# Design review: a minibinder against a Halieaceae carrier domain-containing protein

Target sequence: MDIQSDVIAILQSTLGIPAGSIAAHPDTRILGAIPEMDSMSVVGILASLEEQYGITVDDDEIDADVFATVGSLTAFVAAKLD

Starting minibinder, 84 residues: MERYLLGFKIILEAIGPEAALKNLIKALKNSDLSPEEKEELFRKAMEEHLGEYLDPEEFEKIYKEVYKEVKEIIEEAKKKEKNN

The predicted pose of the binder on its target:
């Protein structure tokens, strides 16, 4: 299981952008850097993560910092699985 | 609806009020929320979040302008309910 790869796949699928569009690096910026990111995308990404990992994400756990980079989103998911 | 408010807040904090308003309008148009839920989403997004980023005079002007568009979106959603 590679959480970063799963996160990237979910991002690309939710945003409707091709595979390979998001560089596989923890420092790759998401929110503010990817023009397709919007309020509905945030909703879809969270729903996909919840479904993929069988986790529940409370809204008070989420802020803009979680969505800042591939690494921050990956770290958030990893923490939920712990 | 609360998840849409989360999305609005995130865009507002990370990008700014113009992007957040665009995203709010898009979410109101494209979501499966009821007309009542759309009205509540708009009201909370504006009053609880956007109001912190604008002085009261600018907020009032923008609220009134955006509300005209939101009212149309809500009325269209009401028509869809009746036609189903």
């Amino acid at each position: 299981m590679d959480i970063q790869s799963d996160v990237i796949a979910i991002l690309q699928s939710t945003l409707g952008i091709p595979a390979g569009s998001i560089a596989a690096h923890p420092d790759t910026r998401i929110l503010g850097a990817i023009p397709e990111m919007d309020s509905m995308s945030v909703v879809g990404i969270l729903a996909s993560l919840e479904e993929q990992y069988g986790i529940t994400v409370d809204d008070d756990e989420i802020d803009a910092d979680v969505f800042a980079t591939v690494g921050s989103l990956t770290a958030f998911v990893a923490a939920k699985l712990d | 609806m609360e998840r849409y408010l989360l999305g609005f807040k995130i865009i507002l904090e990370a990008i700014g009020p113009e992007a957040a308003l665009k995203n709010l309008i898009k979410a109101l148009k494209n979501s499966d929320l009821s007309p009542e839920e759309k009205e509540e989403l708009f009201r909370k997004a504006m009053e609880e979040h956007l109001g912190e980023y604008l002085d009261p005079e600018e907020f009032e002007k923008i609220y009134k302008e955006v509300y005209k568009e939101v009212k149309e979106i809500i009325e269209e959603a009401k028509k869809k309910e009746k036609n189903n």

The site on this carrier domain-containing protein combined hydrophobic and acidic surfaces. Target Ser39, Met40, Val42, Val43, Leu46 and Glu50 formed a helical face, with loop residues Leu31, Gly32 and Asp38 nearby. Target Val57, Asp59, Ile62, Asp63, Ala64 and Phe67 completed the site. The starting binder laid helix 1 across this surface, while helix 2 met target Asp38, Ser39 and Met40. All structures and outcomes here were computed, not measured.

## Helices 1 and 2 around target Ser39

The first candidate was Gly7Ala+Lys9Arg, both in helix 1. Binder Gly7 had made a backbone hydrogen bond to target Ser39, and Lys9 had no steady contact. According to the structural model, the pair increased binding. Ala7 packed against target Ser39 and Val42, while Arg9 hydrogen-bonded to the backbone of target Asp59 and Ile62. Helix 2 lost a hydrogen bond to target Ser39 and some packing on Met40. Alanine probably filled a small gap and steadied the helix, but either swap could have supplied the gain. Both were carried forward.

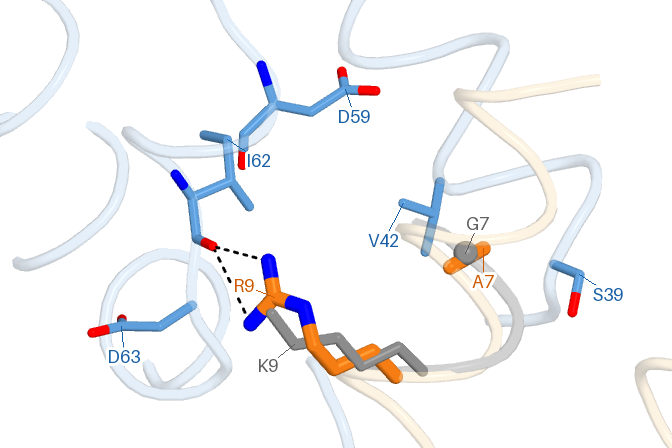
Gly7Ala+Lys9Arg, with old side chains in gray, new ones in orange, and target Ser39, Val42, Asp59, Ile62 and Asp63 in blue. These views use one predicted model apiece and draw its polar contacts as dashes; the description keeps to bonds found in a majority of the models.

Asn23Asp+Phe59Tyr changed binder Asn23, which rested on target Asp38 from helix 2, and a helix 4 residue with no steady contact. The predicted effect was to leave binding about as it was. Asp23 packed on target Ser39 and hydrogen-bonded to its backbone and side chain, but brought a negative charge near target Asp38. Binder Ile10 also lost contact with target Leu31 and Val42. These gains and costs may have cancelled, and the pair was not kept.

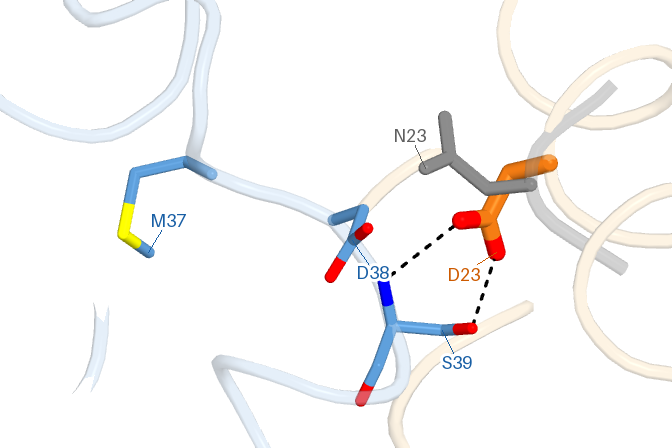
Asn23Asp beside target Met37, Asp38 and Ser39.

Asn23Asp+Lys44Arg+Lys82Glu combined the same swap beside target Asp38 with changes in helices 3 and 4, where neither lysine had a steady contact. This candidate was expected to bind more avidly than the best design so far. Asp23 made the same hydrogen bonds to target Ser39, binder Ile10 lost the same packing, and neither Arg44 nor Glu82 engaged the target. The contacts therefore did not explain why this combination fared better than the previous one. All three swaps were carried forward.

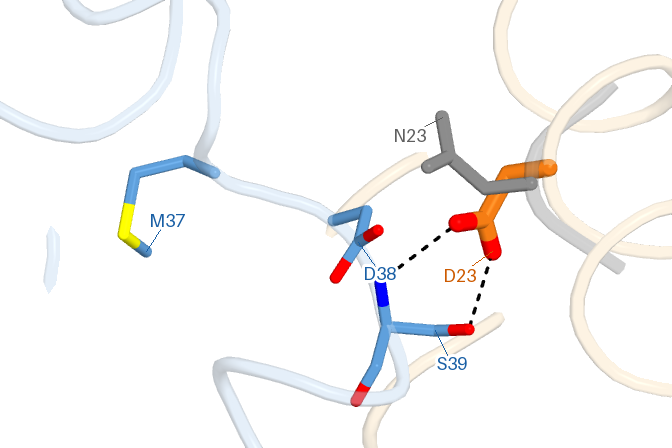
The Asn23Asp swap of this candidate, with target Met37, Asp38 and Ser39.

## Helix 1 along target Val43, Asp59 and Phe67

Arg3Tyr+Ile10Trp placed two aromatic residues in helix 1. Binder Arg3 had formed salt bridges with target Glu50 and Asp59, hydrogen-bonded to the Val57 backbone, and lain against Val43 and Leu46. Binder Ile10 had nestled among target Ile62, Asp63, Ala64 and Phe67. The predicted interaction suffered greatly, and the binder could not be placed reliably. Lost charge pairing and crowding by tryptophan were both plausible causes, though neither was isolated. The pair was dropped.

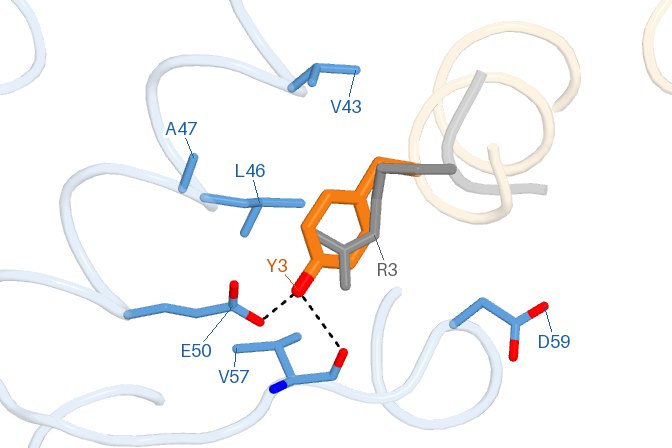
Arg3Tyr with target Val43, Leu46, Glu50, Val57 and Asp59.

In Leu6Trp+Glu13Tyr, also in helix 1, the original Leu6 had packed against target Asp59 and Ile62, while Glu13 only grazed Asp63 and Ala64. The model indicated decreased binding. Trp6 kept only the contact with target Asp59, and Tyr13 found no steady partner. Binder Arg9, Ile10 and Asn30 lost their respective contacts with target Ile62, Phe67 and Met40. The larger rings may have shifted the binder on the site, and neither was retained.

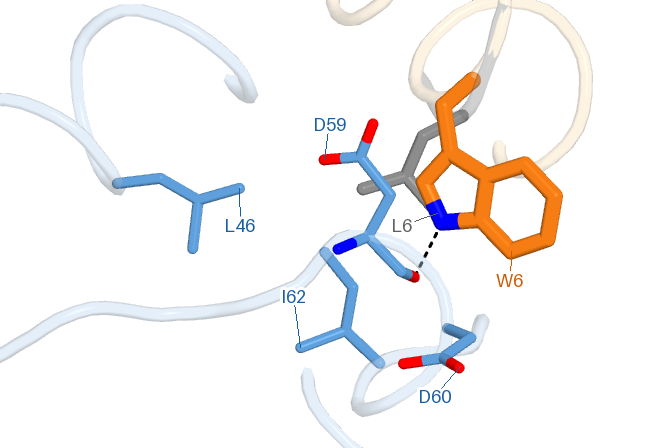
Leu6Trp with target Leu46, Asp59, Asp60 and Ile62.

Arg3Ile+Tyr4Ile replaced the binder's salt-bridging arginine and its neighbor, which lay against target Val43. The computed effect was to weaken binding. Ile3 touched only target Val43, Ile4 made no lasting contact, and packing on target Ala64 and Met40 was lost elsewhere. Isoleucine offers neither arginine's reach nor its charge, so losing the links to target Glu50, Asp59 and Val57 probably mattered, although removing the tyrosine ring may also have contributed. The candidate was set aside.

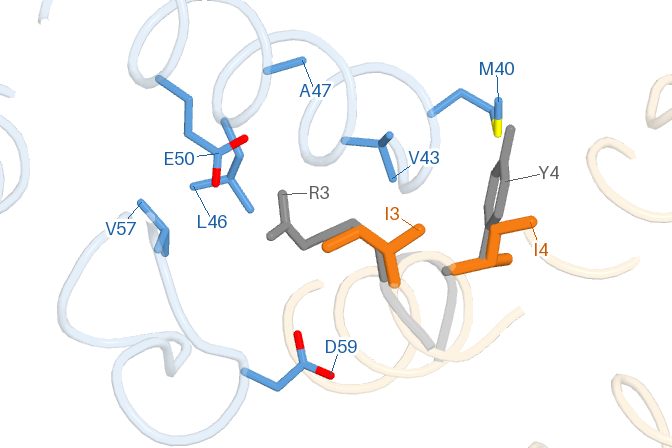
Arg3Ile+Tyr4Ile with target Met40, Val43, Leu46, Glu50, Val57 and Asp59.

## The Ser39 contact and the patch beside target Leu31

Asp23Tyr changed only the helix 2 aspartate that hydrogen-bonded to target Ser39 near Asp38. The variant was predicted to bind far less avidly than the best design so far. No dependable bound arrangement emerged, so its contacts could not be read. A bulky ring presumably made a poor substitute for a short hydrogen-bond acceptor, even though it removed a like-charge pairing. Binder Asp23 stayed.

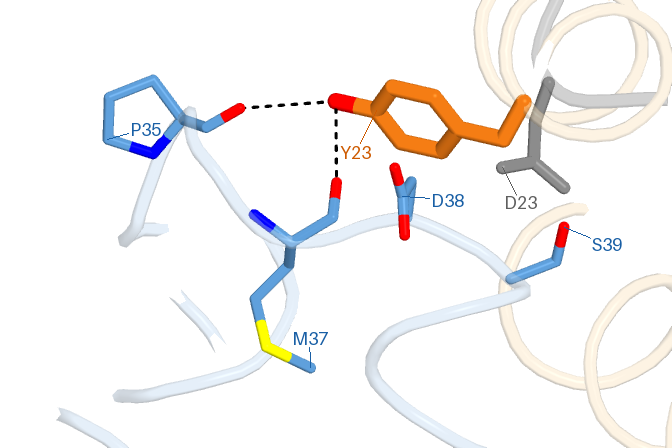
Asp23Tyr with target Pro35, Met37, Asp38 and Ser39.

Ile10Tyr altered the helix 1 residue seated against target Ile62, Asp63, Ala64 and Phe67. The modelled interaction suffered badly. Tyr10 reached target Leu31 and hydrogen-bonded to the backbone of Asp63 and Ala64, but left Ile62. Binder Leu6 also lost target Asp59, and Arg9 lost its bond to target Ile62. The longer, more polar side chain apparently disturbed neighboring contacts by more than its new hydrogen bonds could repay, and it was not kept.

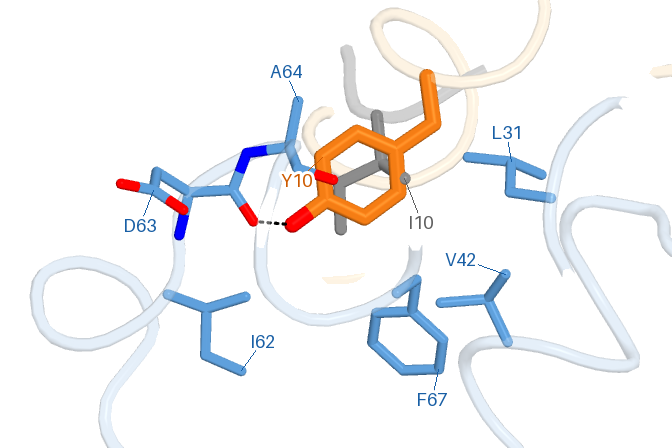
Ile10Tyr among target Leu31, Val42, Ile62, Asp63, Ala64 and Phe67.

Ile15Leu+Ser31Thr changed a helix 1 residue that rested on target Gly32 and a loop residue that brushed target Met40. According to the model, binding increased. Leu15 only skimmed target Leu31 and Gly32, whereas binder Thr31 and Lys26 both now packed on target Met40. Better coverage of that hydrophobic methionine, helped by threonine's extra methyl group, was a likely explanation, though the swaps were not tested separately. Both were carried forward.

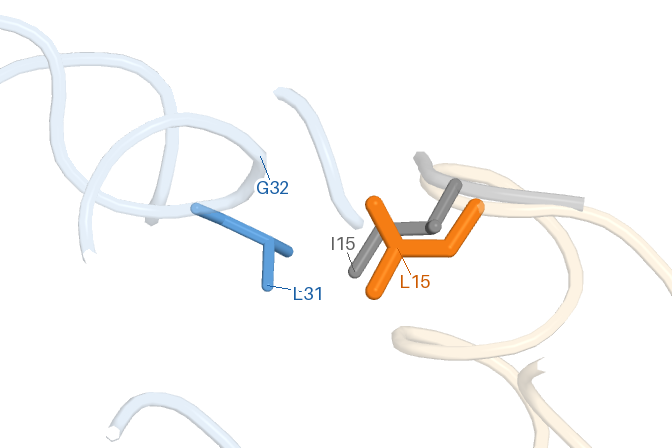
Ile15Leu beside target Leu31 and Gly32.

Glu2Lys+Ile10Val+Asp23Tyr involved three parts of the interface. Binder Glu2 sat in a loop near the like charge of target Asp59, Ile10 contacted the patch from target Ile62 to Phe67, and Asp23 bonded to target Ser39. Together the swaps sharply weakened predicted binding. Lys2 scarcely reached target Asp59, Val10 lost target Ile62 and Phe67, and Tyr23 kept packing and a backbone hydrogen bond at target Ser39 without reproducing aspartate's bonds. Valine may have been too short, but Asp23Tyr had already been very costly alone. None was retained.

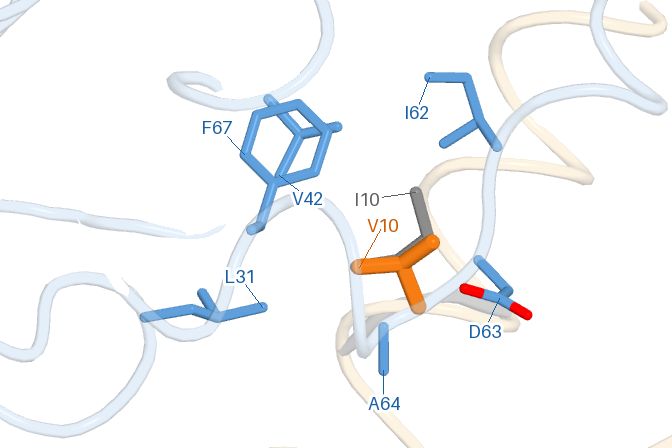
Ile10Val among target Leu31, Val42, Ile62, Asp63, Ala64 and Phe67.

## The edges near target Met40 and Asp59

In Arg9Ile+Asn30Leu, the outgoing helix 1 arginine had hydrogen-bonded to the backbone of target Ile62, and the helix 2 asparagine had lain against target Met40. This candidate was expected to bind more tightly than the best design so far. Ile9 had no steady target contact, and Leu30 continued to pack on target Met40. Leucine is a reasonable partner for methionine, but the contacts did not clearly explain the gain. The arginine's hydrogen bond appeared dispensable, and both swaps were carried forward.

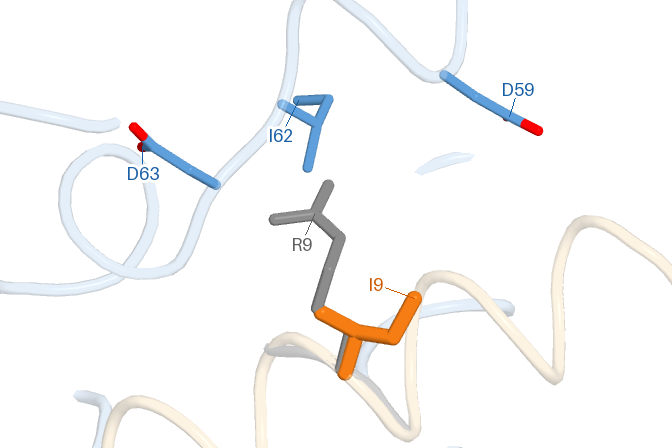
Arg9Ile with target Asp59, Ile62 and Asp63.

Glu2Ser replaced the binder's loop glutamate, which by then made only glancing contact with target Asp59. The predicted interaction benefited. Ser2 had no steady partner, and binder Arg3 lost its packing on target Leu46, so added contact was not the explanation. Removing a negative charge near an acidic part of the target more likely eased repulsion. The swap was kept.

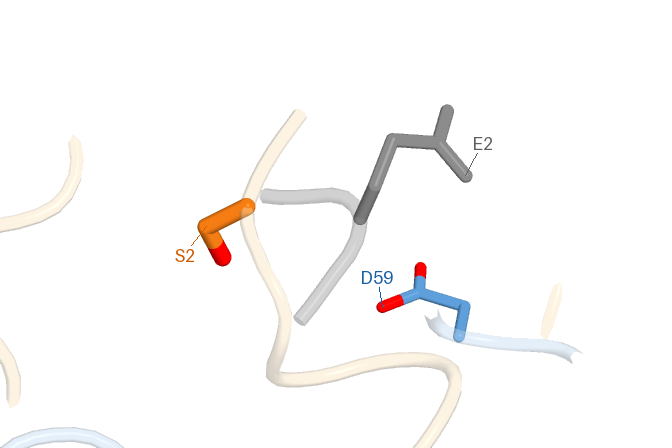
Glu2Ser near target Asp59.

Ala14Ser+Ala27Thr added a hydroxyl group to each of helices 1 and 2. Binder Ala14 had rested on target Leu31, and Ala27 had lightly touched target Ser39 and Met40. In the model, binding was essentially unaffected. Both new residues kept their predecessors' contacts, although binder Ile11 lost target Ser39 and Lys26 lost target Met40. These positions seemed to tolerate small polar groups without profiting from them, and the alanines stayed.

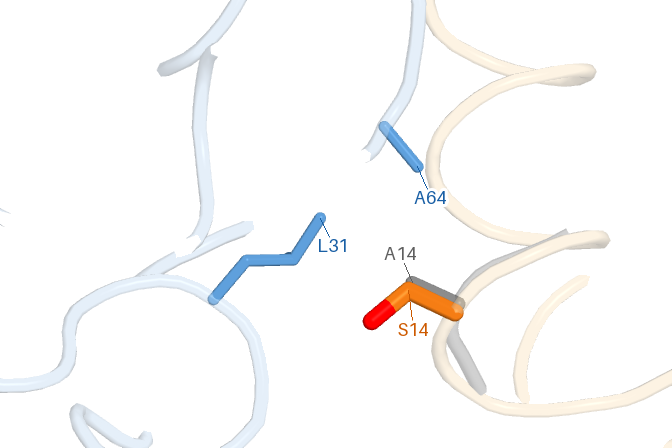
Ala14Ser with target Leu31 and Ala64.

Leu30Asn restored the starting residue where binder helix 2 lay against target Met40. This left predicted binding about where it was. Asn30 packed on the methionine too, suggesting that the position did not need a hydrophobic side chain. By inference, the earlier gain from Arg9Ile+Asn30Leu owed more to Arg9Ile, although position 2 had changed in between. Leu30 remained in the best design so far.

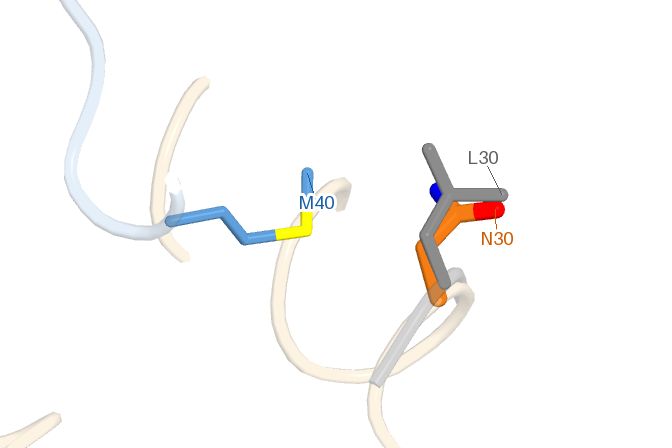
Leu30Asn against target Met40.

## The target face from Asp38 to Glu50

Arg3Tyr+Ile11Phe changed two helix 1 residues. Binder Arg3 had paired with target Glu50 and Asp59 and contacted Val43 and the Val57 backbone, while Ile11 had packed on target Asp38 and Ser39. The computed interaction suffered severely. Tyr3 packed on target Val43, Leu46 and Glu50 and hydrogen-bonded to Glu50 and the Val57 backbone. Phe11 added target Leu31 and Val42, and binder Asp23 now pressed against target Asp38. The extra packing probably could not offset the lost salt bridges, though phenylalanine's bulk may also have hurt. Both swaps were dropped.

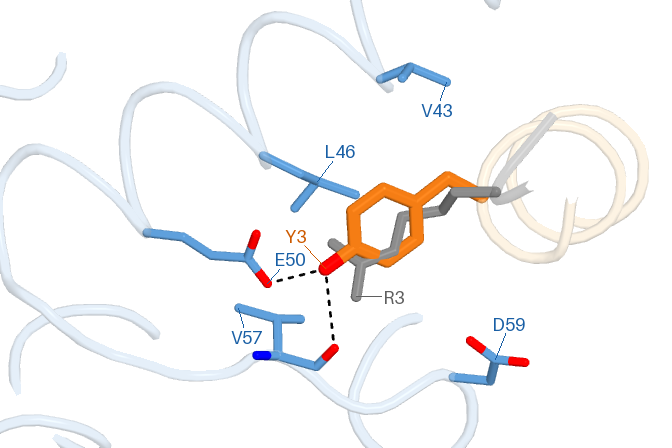
Arg3Tyr with target Val43, Leu46, Glu50, Val57 and Asp59.

Ala7Gly+Leu15Ile+Asp23Asn returned three binder positions to their starting residues. Ala7 had packed on target Ser39 and Val42, Leu15 had grazed target Leu31 and Gly32, and Asp23 had hydrogen-bonded to target Ser39. The variant was predicted to bind much less avidly than the best design so far. Gly7 hardly reached its partners, Ile15 regained target Gly32, and Asn23 bonded to the backbone of target Ser39 but not its side chain. Binder Tyr4 and Thr31 lost target Met40, while Arg3, Ile10 and Ala27 gained some packing. A looser fit around target Ser39 was the likely cause, with no single swap isolated. The reversions were not kept.

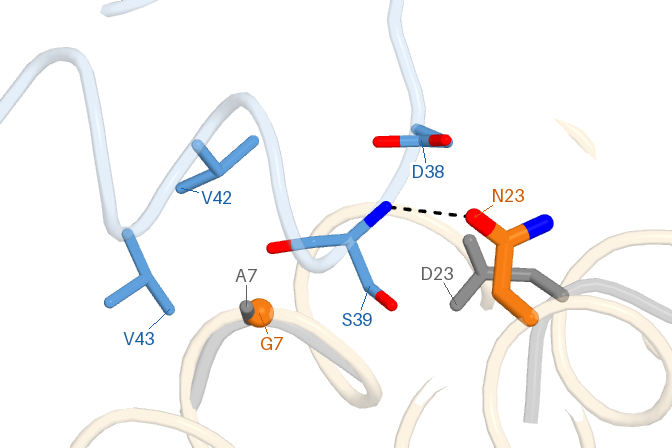
Asp23Asn and Ala7Gly with target Asp38, Ser39, Val42 and Val43.

## The whole interface

The best design overall was the one produced by Glu2Ser. Relative to the start, it carried Glu2Ser+Gly7Ala+Lys9Ile+Ile15Leu+Asn23Asp+Asn30Leu+Ser31Thr+Lys44Arg+Lys82Glu. Its predicted binding was far better than the starting design's, and its interface was modelled with confidence.

Final sequence: MSRYLLAFIIILEALGPEAALKDLIKALKLTDLSPEEKEELFRRAMEEHLGEYLDPEEFEKIYKEVYKEVKEIIEEAKKKEENN

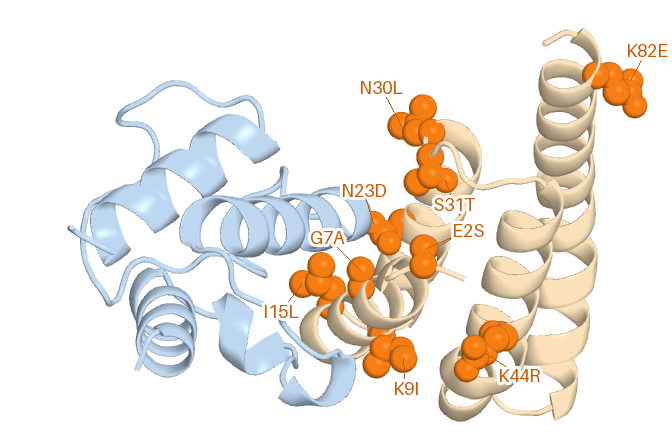
The final complex, with the target in pale blue, the binder in pale orange, and side chains that differ from the start as orange spheres.

The predictions favored an interface carried by binder helix 1. Position 3 suited a long, positive arginine bridging target Glu50 and Asp59, and position 10 suited a medium-sized aliphatic isoleucine against target Ile62, Ala64 and Phe67. A small Ala7 fitted against target Ser39 and Val42, with binder Tyr4, Leu6 and Ile11 supplying the surrounding packing. On helix 2 and the following loop, the favored designs had a short acceptor, Asp23, bonded to target Ser39, Lys26 paired with target Asp38, and Thr31 against target Met40. Binder positions 14, 27 and 30 tolerated the modest changes tried, and position 9 needed no steady contact.

The predictions argued against a negative charge at binder position 2 and against tyrosine at 10 or 23. Replacing Arg3, putting large aromatic residues at 6, 10 or 11, and reverting positions 7, 15 and 23 together were also disfavored, though that evidence came from combined swaps. Overall, the models preferred compact packing and well-placed polar groups to larger side chains, even when those touched more of the target.